# Minibinder variants against a DUF4288 protein

The target is a DUF4288 domain-containing protein from Bacteroidota.

Target sequence: MFQLNAHVLPSIDSSQFGKAKGAYAIIFINYADIDGAYALAKFYIEEDGWVIDEIEDEYLLFTSAEDVSDEYQQYYHEALETGYSMLFNCYEKDDLVD

Starting binder sequence: GLILRPVNKDAKDVEFELDADARANGKPANPEDVFKFHLAYFEDSDTFFLIIIDKKGNQADVVSFPADKTEVTADIVFDNDDTVDVTLTRLN

Modelled complex:
């Protein structure tokens, strides 16, 4: 199980367009290798209506649910069952200086 | 067949024809009534991914192949004995 991290912006076709300015995404991918995991994460993020600003080069590899924090247990188990899971931490305001 | 283009815009202007033979409950089915099919291209590995999504939105299977292949076949059997036999043929 891979955990990837990304910064994303809403696409014009997204329900978040005009609401969220962006999001920090946490993606769990149940796949055999890291290159495939990045490929799948990019696909699922874009299908969910986001434009990728950056996917971080650093990733986590879990071989057991015991290594996953309690906060993320739900998403880990969803990814085991469905192949993937995603969490988007949206923000509505940039850090603008007045 | 279904015409598939890679979802990422950095892909070459590439089209594949998908021919699918699907079975649901042991009977022939329209493959698009049982599954969604998506094609993705990943430049770092020069690889295509056929992503097969079930009606619930779950990843049912992923078939990867190198970009230099112009025809790919796969026979996929699911846990409920539903099947899909796919052929992807590069058009350009």
């Amino acid at each position: 199980m891979f955990q990837l991290n990304a910064h994303v912006l809403p696409s014009i076709d997204s329900s978040q367009f005009g609401k969220a300015k962006g999001a920090y995404a946490i993606i769990f991918i149940n796949y055999a290798d890291i290159d495939g995991a990045y490929a799948l994460a990019k696909f699922y993020i874009e299908e969910d209506g986001w434009v990728i600003d950056e996917i971080e080069d650093e990733y986590l590899l879990f071989t057991s649910a015991e290594d996953v924090s309690d906060e993320y247990q739900q998403y880990y188990h969803e990814a085991l069952e469905t192949g993937y899971s995603m969490l988007f931490n949206c923000y509505e305001k940039d850090d603008l200086v007045d | 067949g279904l015409i598939l283009r890679p979802v990422n815009k950095d892909a070459k202007d590439v089209e594949f024809e998908l021919d699918a033979d699907a079975r649901a409950n042991g009977k022939p089915a329209n493959p698009e009534d049982v599954f969604k099919f998506h094609l993705a291209y990943f430049e770092d590995s020069d690889t295509f991914f056929l992503i097969i999504i079930d009606k619930k939105g779950n990843q049912a299977d992923v078939v990867s192949f190198p970009a230099d292949k112009t025809e790919v076949t796969a026979d996929i059997v699911f846990d409920n004995d539903d099947t899909v036999d796919v052929t992807l043929t590069r058009l350009n």

All structures and binding outcomes described here are computed predictions, and none has been measured.

## Strand 4 and the loop that follows it

Trial 1 makes the swap I51→T on binder strand 4, where isoleucine packs against target L40 and F43. Predicted binding is reduced, so the starting design remains the parent, the best design so far and the base for the next trial. The variant has no reliable pose, but a smaller, polar side chain probably suits these hydrophobic neighbours poorly.

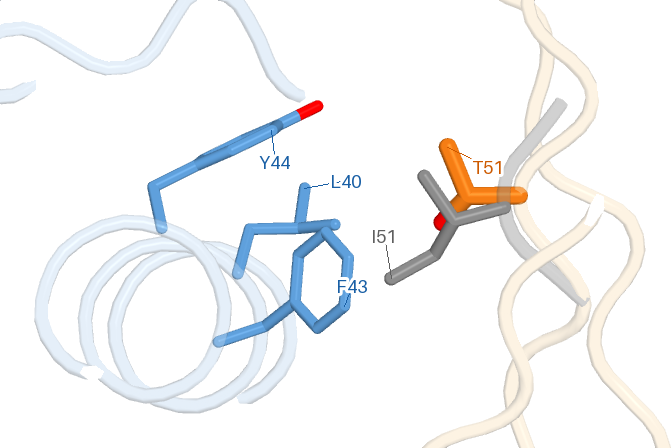
I51→T overlaid on the parent's pose, with the old side chain gray, the new one orange and target L40, F43 and Y44 blue. Each close-up shows one of several predicted models, with close polar atoms joined by dashes; the description keeps to bonds found in a majority of the models.

Trial 2 is F49→H/Q59→N. Binder F49 rests on target Y31, G36 and A39, while binder Q59 hydrogen bonds to target Y44 and the T82 backbone and lies against G83. The pair comes out behind in the prediction and cannot be placed with confidence. A more polar ring or a shorter amide could each be responsible.

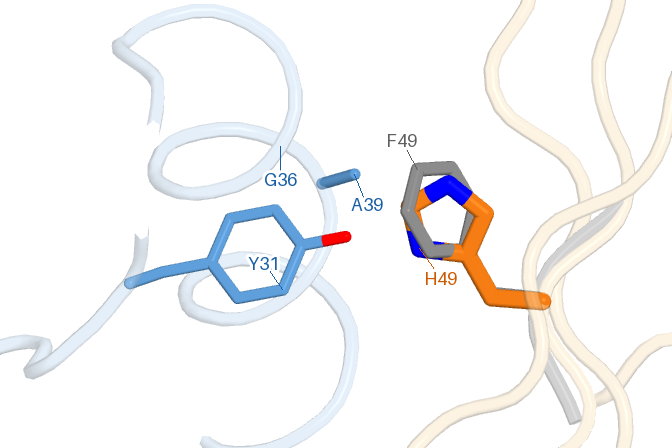
F49→H overlaid on the parent's pose, beside target Y31, G36 and A39.

Trial 3, A40→V/N58→G, changes a strand 3 alanine with no consistent target contact and a loop asparagine that leans on target T82. The variant is expected to be a much stronger binder and becomes the parent. Binder V40 reaches target K42, while binder G58 only grazes target Y44 and T82. The pose shifts, bringing binder N8, F49 and I53 against target K42, D35 and F43, respectively. Binder V7 leaves target F43, binder F49 leaves target Y31, and binder Q59 loses its bond to target Y44. Added packing and a more pliable loop may both help, but their effects are not separated.

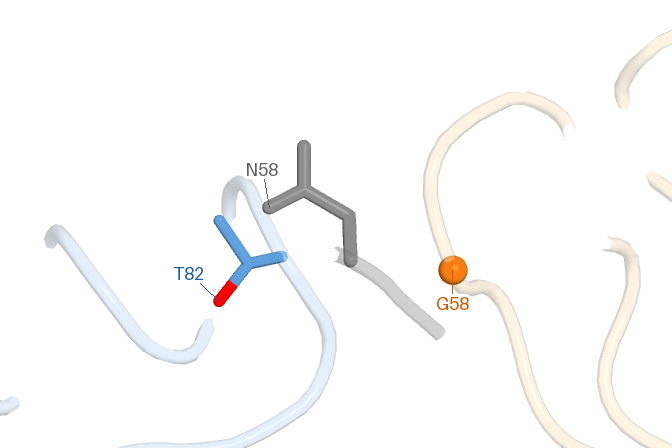
N58→G next to target T82.

Trial 4 combines H38→Q/I51→L/G57→H/G58→L. Binder H38 and I51 both contact target F43, with I51 also on target L40, and the two glycines brush target T82. Predicted binding is sharply reduced. No dependable pose emerges to show whether altered packing or a bulkier loop is the cause.

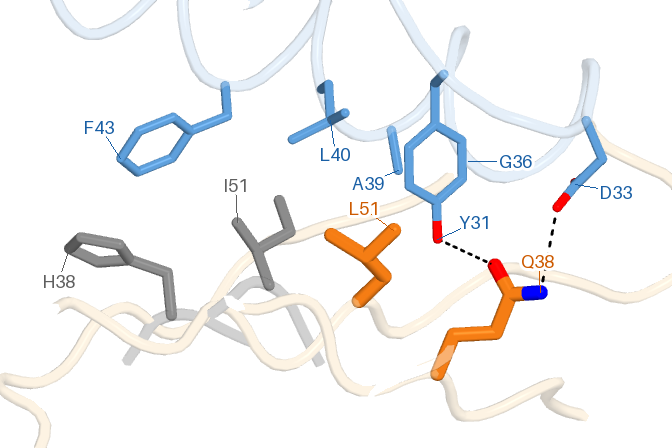
I51→L and H38→Q, with target residues including A39, L40 and F43.

Trial 5 trims another binder residue lying on target F43, with I53→V. This is predicted to be strongly deleterious. Valine loses that contact and only skims target Y44, suggesting that isoleucine's extra carbon is needed to reach the phenyl ring.

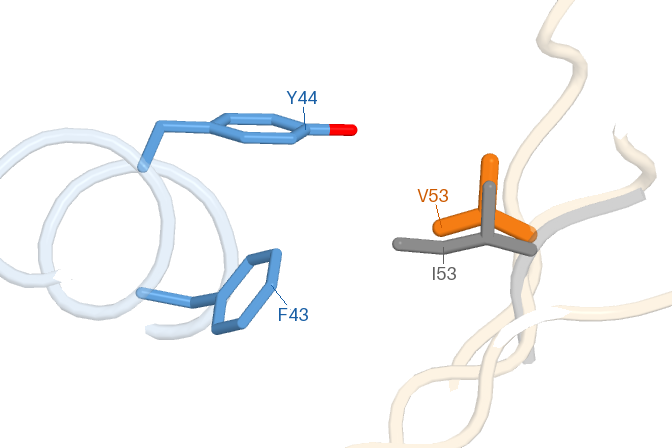
I53→V beside target F43 and Y44.

Trial 6 is G57→T, at a loop position in faint contact with target T82. It comes out far behind in the prediction. There is no trustworthy pose, and so faint a contact does not explain the loss.

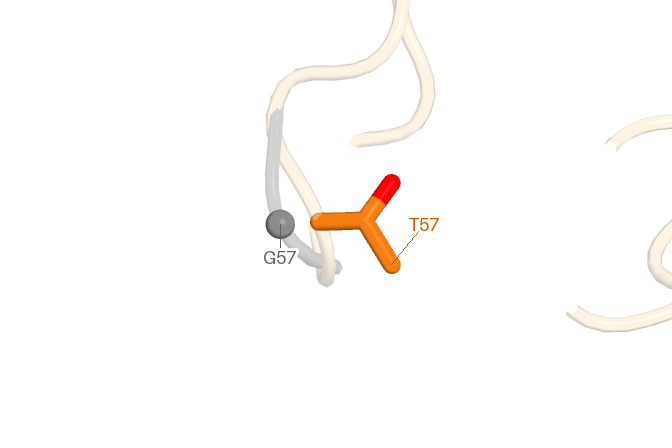
G57→T overlaid on the parent's pose, with no target residue near enough to draw.

## The sheet against the target helix

Trial 7 is N8→M/F49→K/I51→L/V62→F. The first three binder residues touch target K42, D35/A39 and L40/F43, respectively. Binder V62 packs against target Y31, G36 and L40 and makes a backbone hydrogen bond to Y31. The variant is expected to be a much weaker binder. Its pose is uncertain, though a charge at position 49 or a large ring at 62 could disturb this closely packed surface.

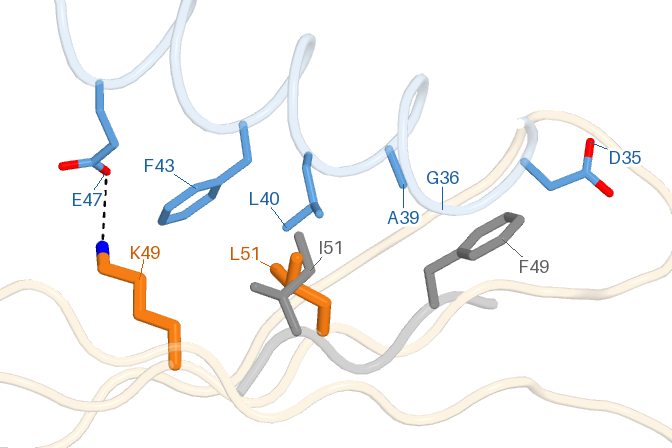
I51→L and F49→K, with target residues including D35, A39, L40 and F43.

Trial 8, N8→Y/I51→V/A60→W/V62→F, revisits three of those positions and adds binder A60, which sits on target L40. Predicted binding is greatly reduced, again without a reliable pose. Crowding is plausible, since two small side chains beside target L40 become bulky aromatics.

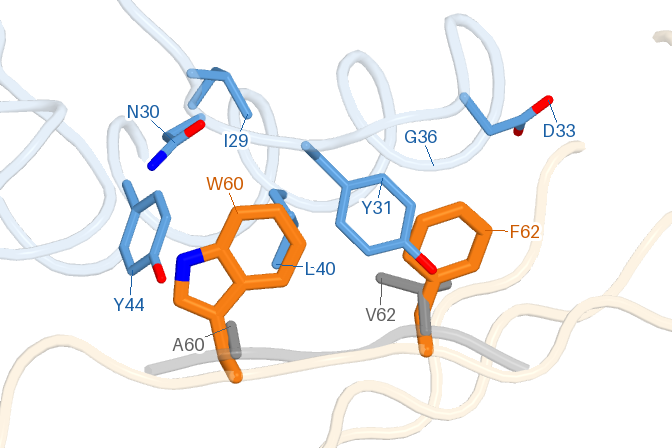
A60→W and V62→F overlaid on the parent's pose, near target Y31, G36, L40 and Y44.

Trial 9 makes F42→L/F49→L/I51→L/D61→G. Binder F42 covers target Y38, A39 and K42, binder F49 and I51 lie along the same helix, and binder D61 hydrogen bonds to target Y31. The set is predicted to be deleterious. The binder docks differently, with its L42 on target F43 and Y44, its L49 on target F43, and its L51 on target Y31 and L40. Binder G61 makes no lasting contact. The original shapes and hydrogen bond may together keep the sheet aligned with the helix.

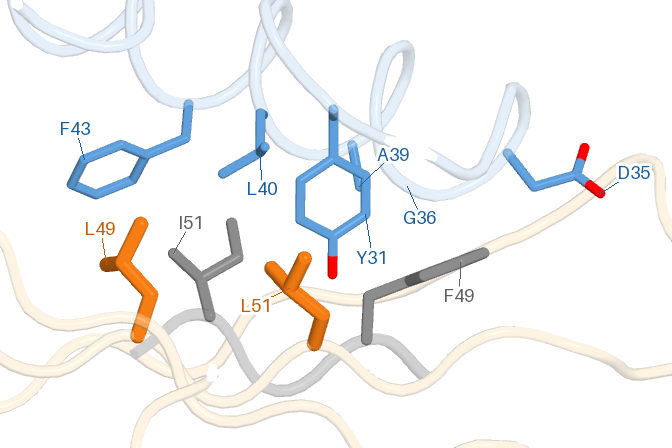
I51→L and F49→L, with target residues including Y31, L40 and F43.

Trial 10 uses H38→G to remove a strand 3 side chain that rests on target F43. The variant comes out far ahead in the prediction and is the new parent. Glycine hardly touches the ring, but binder K36 now packs against it. Binder V7 meets target E46, binder K9 forms a salt bridge with target D53, and binder N8 leaves target K42. The histidine may have been obstructing a closer fit, despite making a contact of its own.

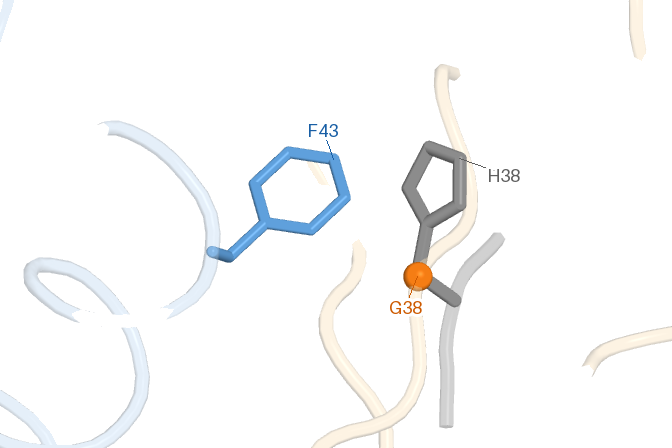
H38→G beside target F43.

Trial 11, F49→Y, adds a hydroxyl to the ring lying on target D35 and A39. Predicted binding is essentially unchanged, and the parent stays. Tyrosine keeps the contact with target A39 but not D35, so the hydroxyl appears tolerated without offering a clear gain.

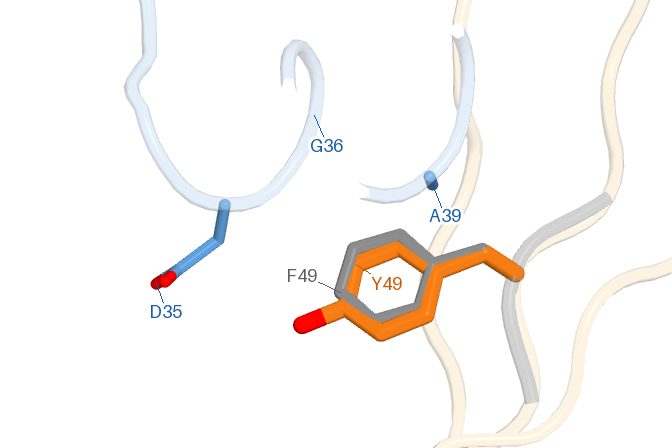
F49→Y beside target D35, G36 and A39.

## Strand 5 and the rim of the interface

Trial 12 is Y41→L/V62→A. Binder Y41 has no regular target contact, whereas binder V62 on strand 5 packs against target Y31 and L40 and bonds to Y31 through the backbone. A much weaker binder is expected, and its pose is unresolved. Alanine may leave a gap at the interface, or losing the tyrosine may unsettle the binder's own fold.

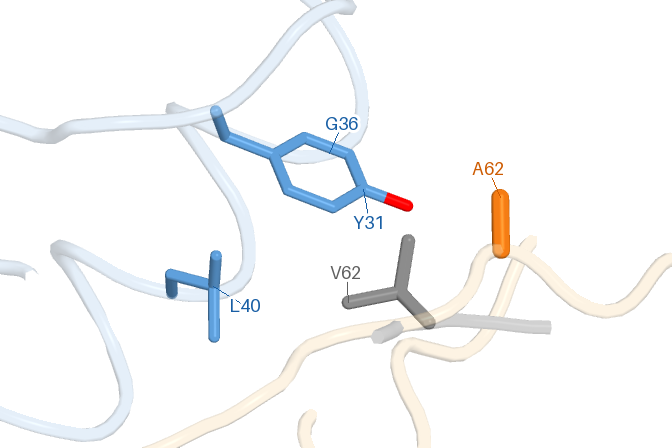
V62→A overlaid on the parent's pose, with target Y31, G36 and L40.

Trial 13 tests Y41→Q/F49→L/G58→S/D61→M. Besides binder Y41, it changes the ring on target D35 and A39, the glycine grazing target T82 and G83, and the aspartate bonded to target Y31. Predicted binding is much reduced. Binder Q41 brushes target K42, binder L49 keeps only target A39, and binder M61 scarcely reaches target Y31. Binder S58 and V62 gain packing on target T82 and G36, respectively, which may be too little to offset the lost ring and hydrogen bond.

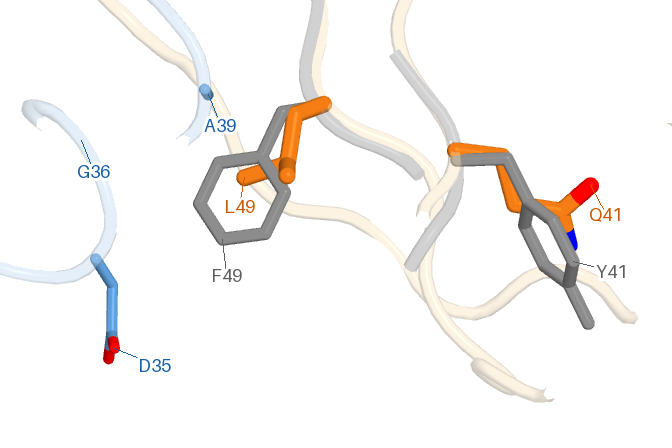
F49→L and Y41→Q, with target D35, G36 and A39.

Trial 14 applies G57→T to the current parent, in which the glycine lightly touches target E81 and T82. The swap is predicted to be neutral and is not kept. Threonine makes the same light contacts, while binder K9 loses its salt bridge to target D53 and binder K36 stops packing on target E47, so neither interaction seems essential. The contrast with trial 6 suggests that the effect of this swap depends on the parent.

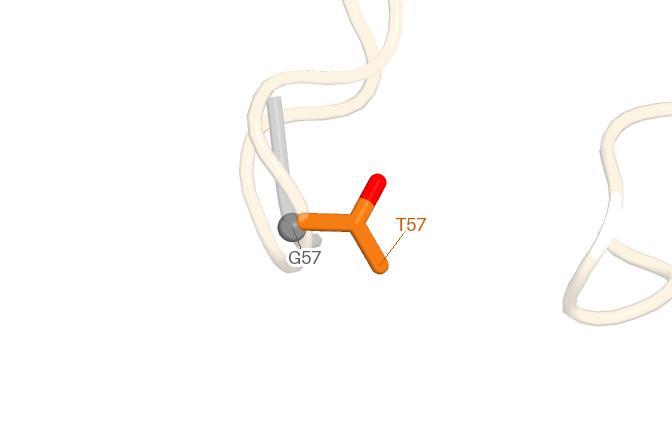
G57→T, with no target residue close enough to be shown.

Trial 15 pairs K36→Y/F49→H. Binder K36 lies against target F43 and E47 and forms a salt bridge with the latter, and binder F49 sits on target D35 and A39. The variant falls far behind in the prediction, with no convincing pose. Tyrosine cannot supply the lysine's charge, but histidine at 49 also features in the loss in trial 2, so either swap could be at fault.

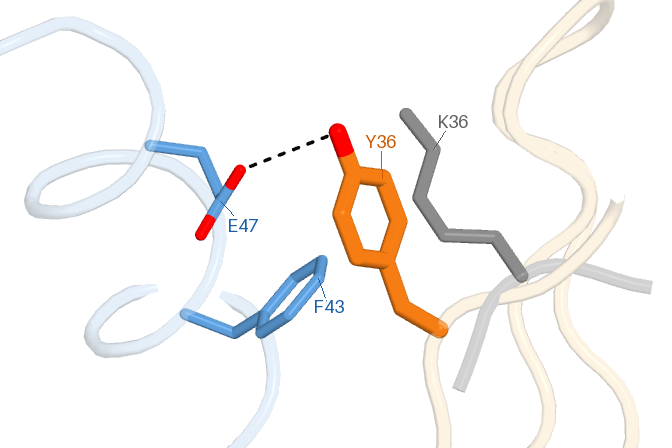
K36→Y beside target F43 and E47.

## Around target K42 and L40

Trial 16 is F42→D/F49→Y/D54→P/G57→T. Binder F42 packs against target Y38, A39 and K42, and binder F49 against target D35 and A39. Binder D54 has no stable target contact, and binder G57 skims target E81 and T82. Predicted binding is improved, and all four swaps pass into the parent.

Binder D42 now forms a salt bridge with target K42, and binder Y49 retains the ring's contacts. Binder P54 stays off the target and T57 remains marginal. Binder Q59 gains hydrogen bonds to target N30 and the backbone of L80 and E81, while the two contacts lost in trial 14 disappear again. Because F49→Y and G57→T are each neutral on the same parent, the gain plausibly comes from the new charge pair, from proline shaping the nearby loop, or from the combination.

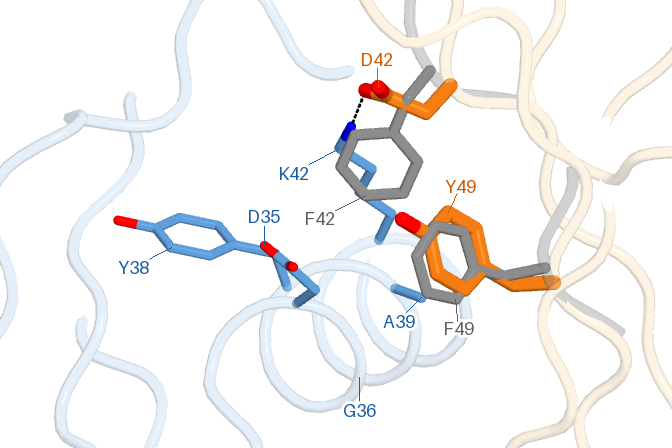
F42→D and F49→Y, with target D35, G36, Y38, A39 and K42.

Trial 17, D42→L/A60→S, replaces the aspartate paired with target K42 and the alanine on target L40. It is predicted to be highly deleterious. Leucine packs against the lysine without a salt bridge, and serine only brushes target Y31, L40 and Y44. Binder Q59 loses its bonds to target N30 and L80, and binder V62 leaves target G36. Both the missing charge and a hydroxyl beside a hydrophobic patch may contribute.

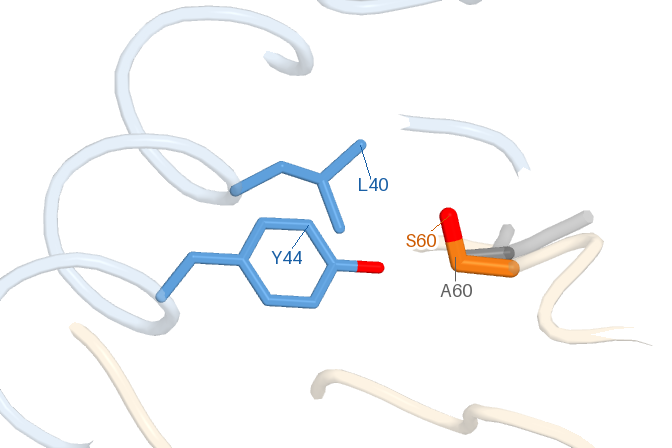
A60→S beside target L40 and Y44.

Trial 18 makes V40→M/D42→N/Y49→W/V62→K. Binder V40 touches target A39, K42 and F43, and binder D42 pairs with target K42. Binder Y49 covers target D35 and A39, and binder V62 meets target Y31, G36 and L40. The variant is expected to be a far weaker binder.

Binder M40 loses target A39, binder N42 has no steady partner, binder W49 keeps only target A39, and binder K62 just grazes target Y31 and G36. Binder I51 also leaves target L40, and binder Q59 loses its bonds to target N30 and L80. A new backbone hydrogen bond between binder N8 and target E46 apparently cannot make up for such widespread loosening.

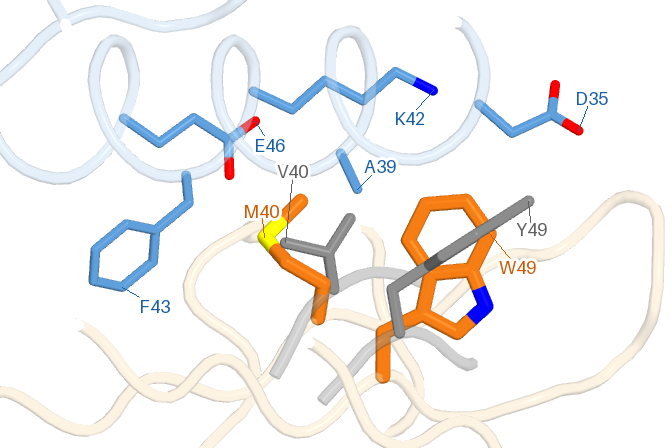
V40→M and Y49→W, with target D35, A39, K42, F43 and E46.

## The whole interface

The best design is that of trial 16, which comes out far ahead of the start in the prediction and has a confidently modelled interface. It carries H38→G/A40→V/F42→D/F49→Y/D54→P/G57→T/N58→G.

Final binder sequence: GLILRPVNKDAKDVEFELDADARANGKPANPEDVFKFGLVYDEDSDTFYLIIIPKKTGQADVVSFPADKTEVTADIVFDNDDTVDVTLTRLN

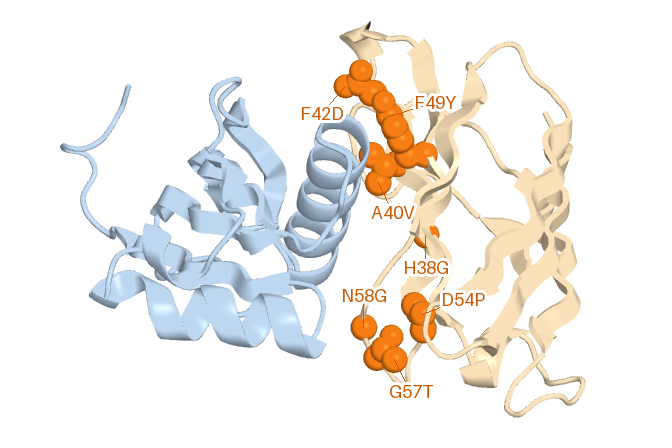
The final complex, with the target pale blue, the binder pale orange and side chains that differ from the start as orange spheres.

The predictions favor a compact aliphatic surface over target A39, L40 and F43, supplied by binder V40, I51, I53, A60 and V62. Single swaps give the clearest support to isoleucine at binder positions 51 and 53, and to glycine over histidine at 38. Phenylalanine and tyrosine serve about equally at binder position 49, over target A39.

Around this core, the favored design pairs binder D42 with target K42 and binder K36 with target E47. Hydrogen bonds link binder D61 and the V62 backbone to target Y31, and binder Q59 to target N30, L80 and E81. These positions change only in combinations, so their individual worth is less certain.

The predictions argue against shortening either core isoleucine and, more tentatively, against bulky or polar residues at binder positions 60 and 62, or removal of the polar partners at the rim. They favor snug, modestly sized hydrophobic side chains on the target helix, room around target F43, and complementary charges at its edges.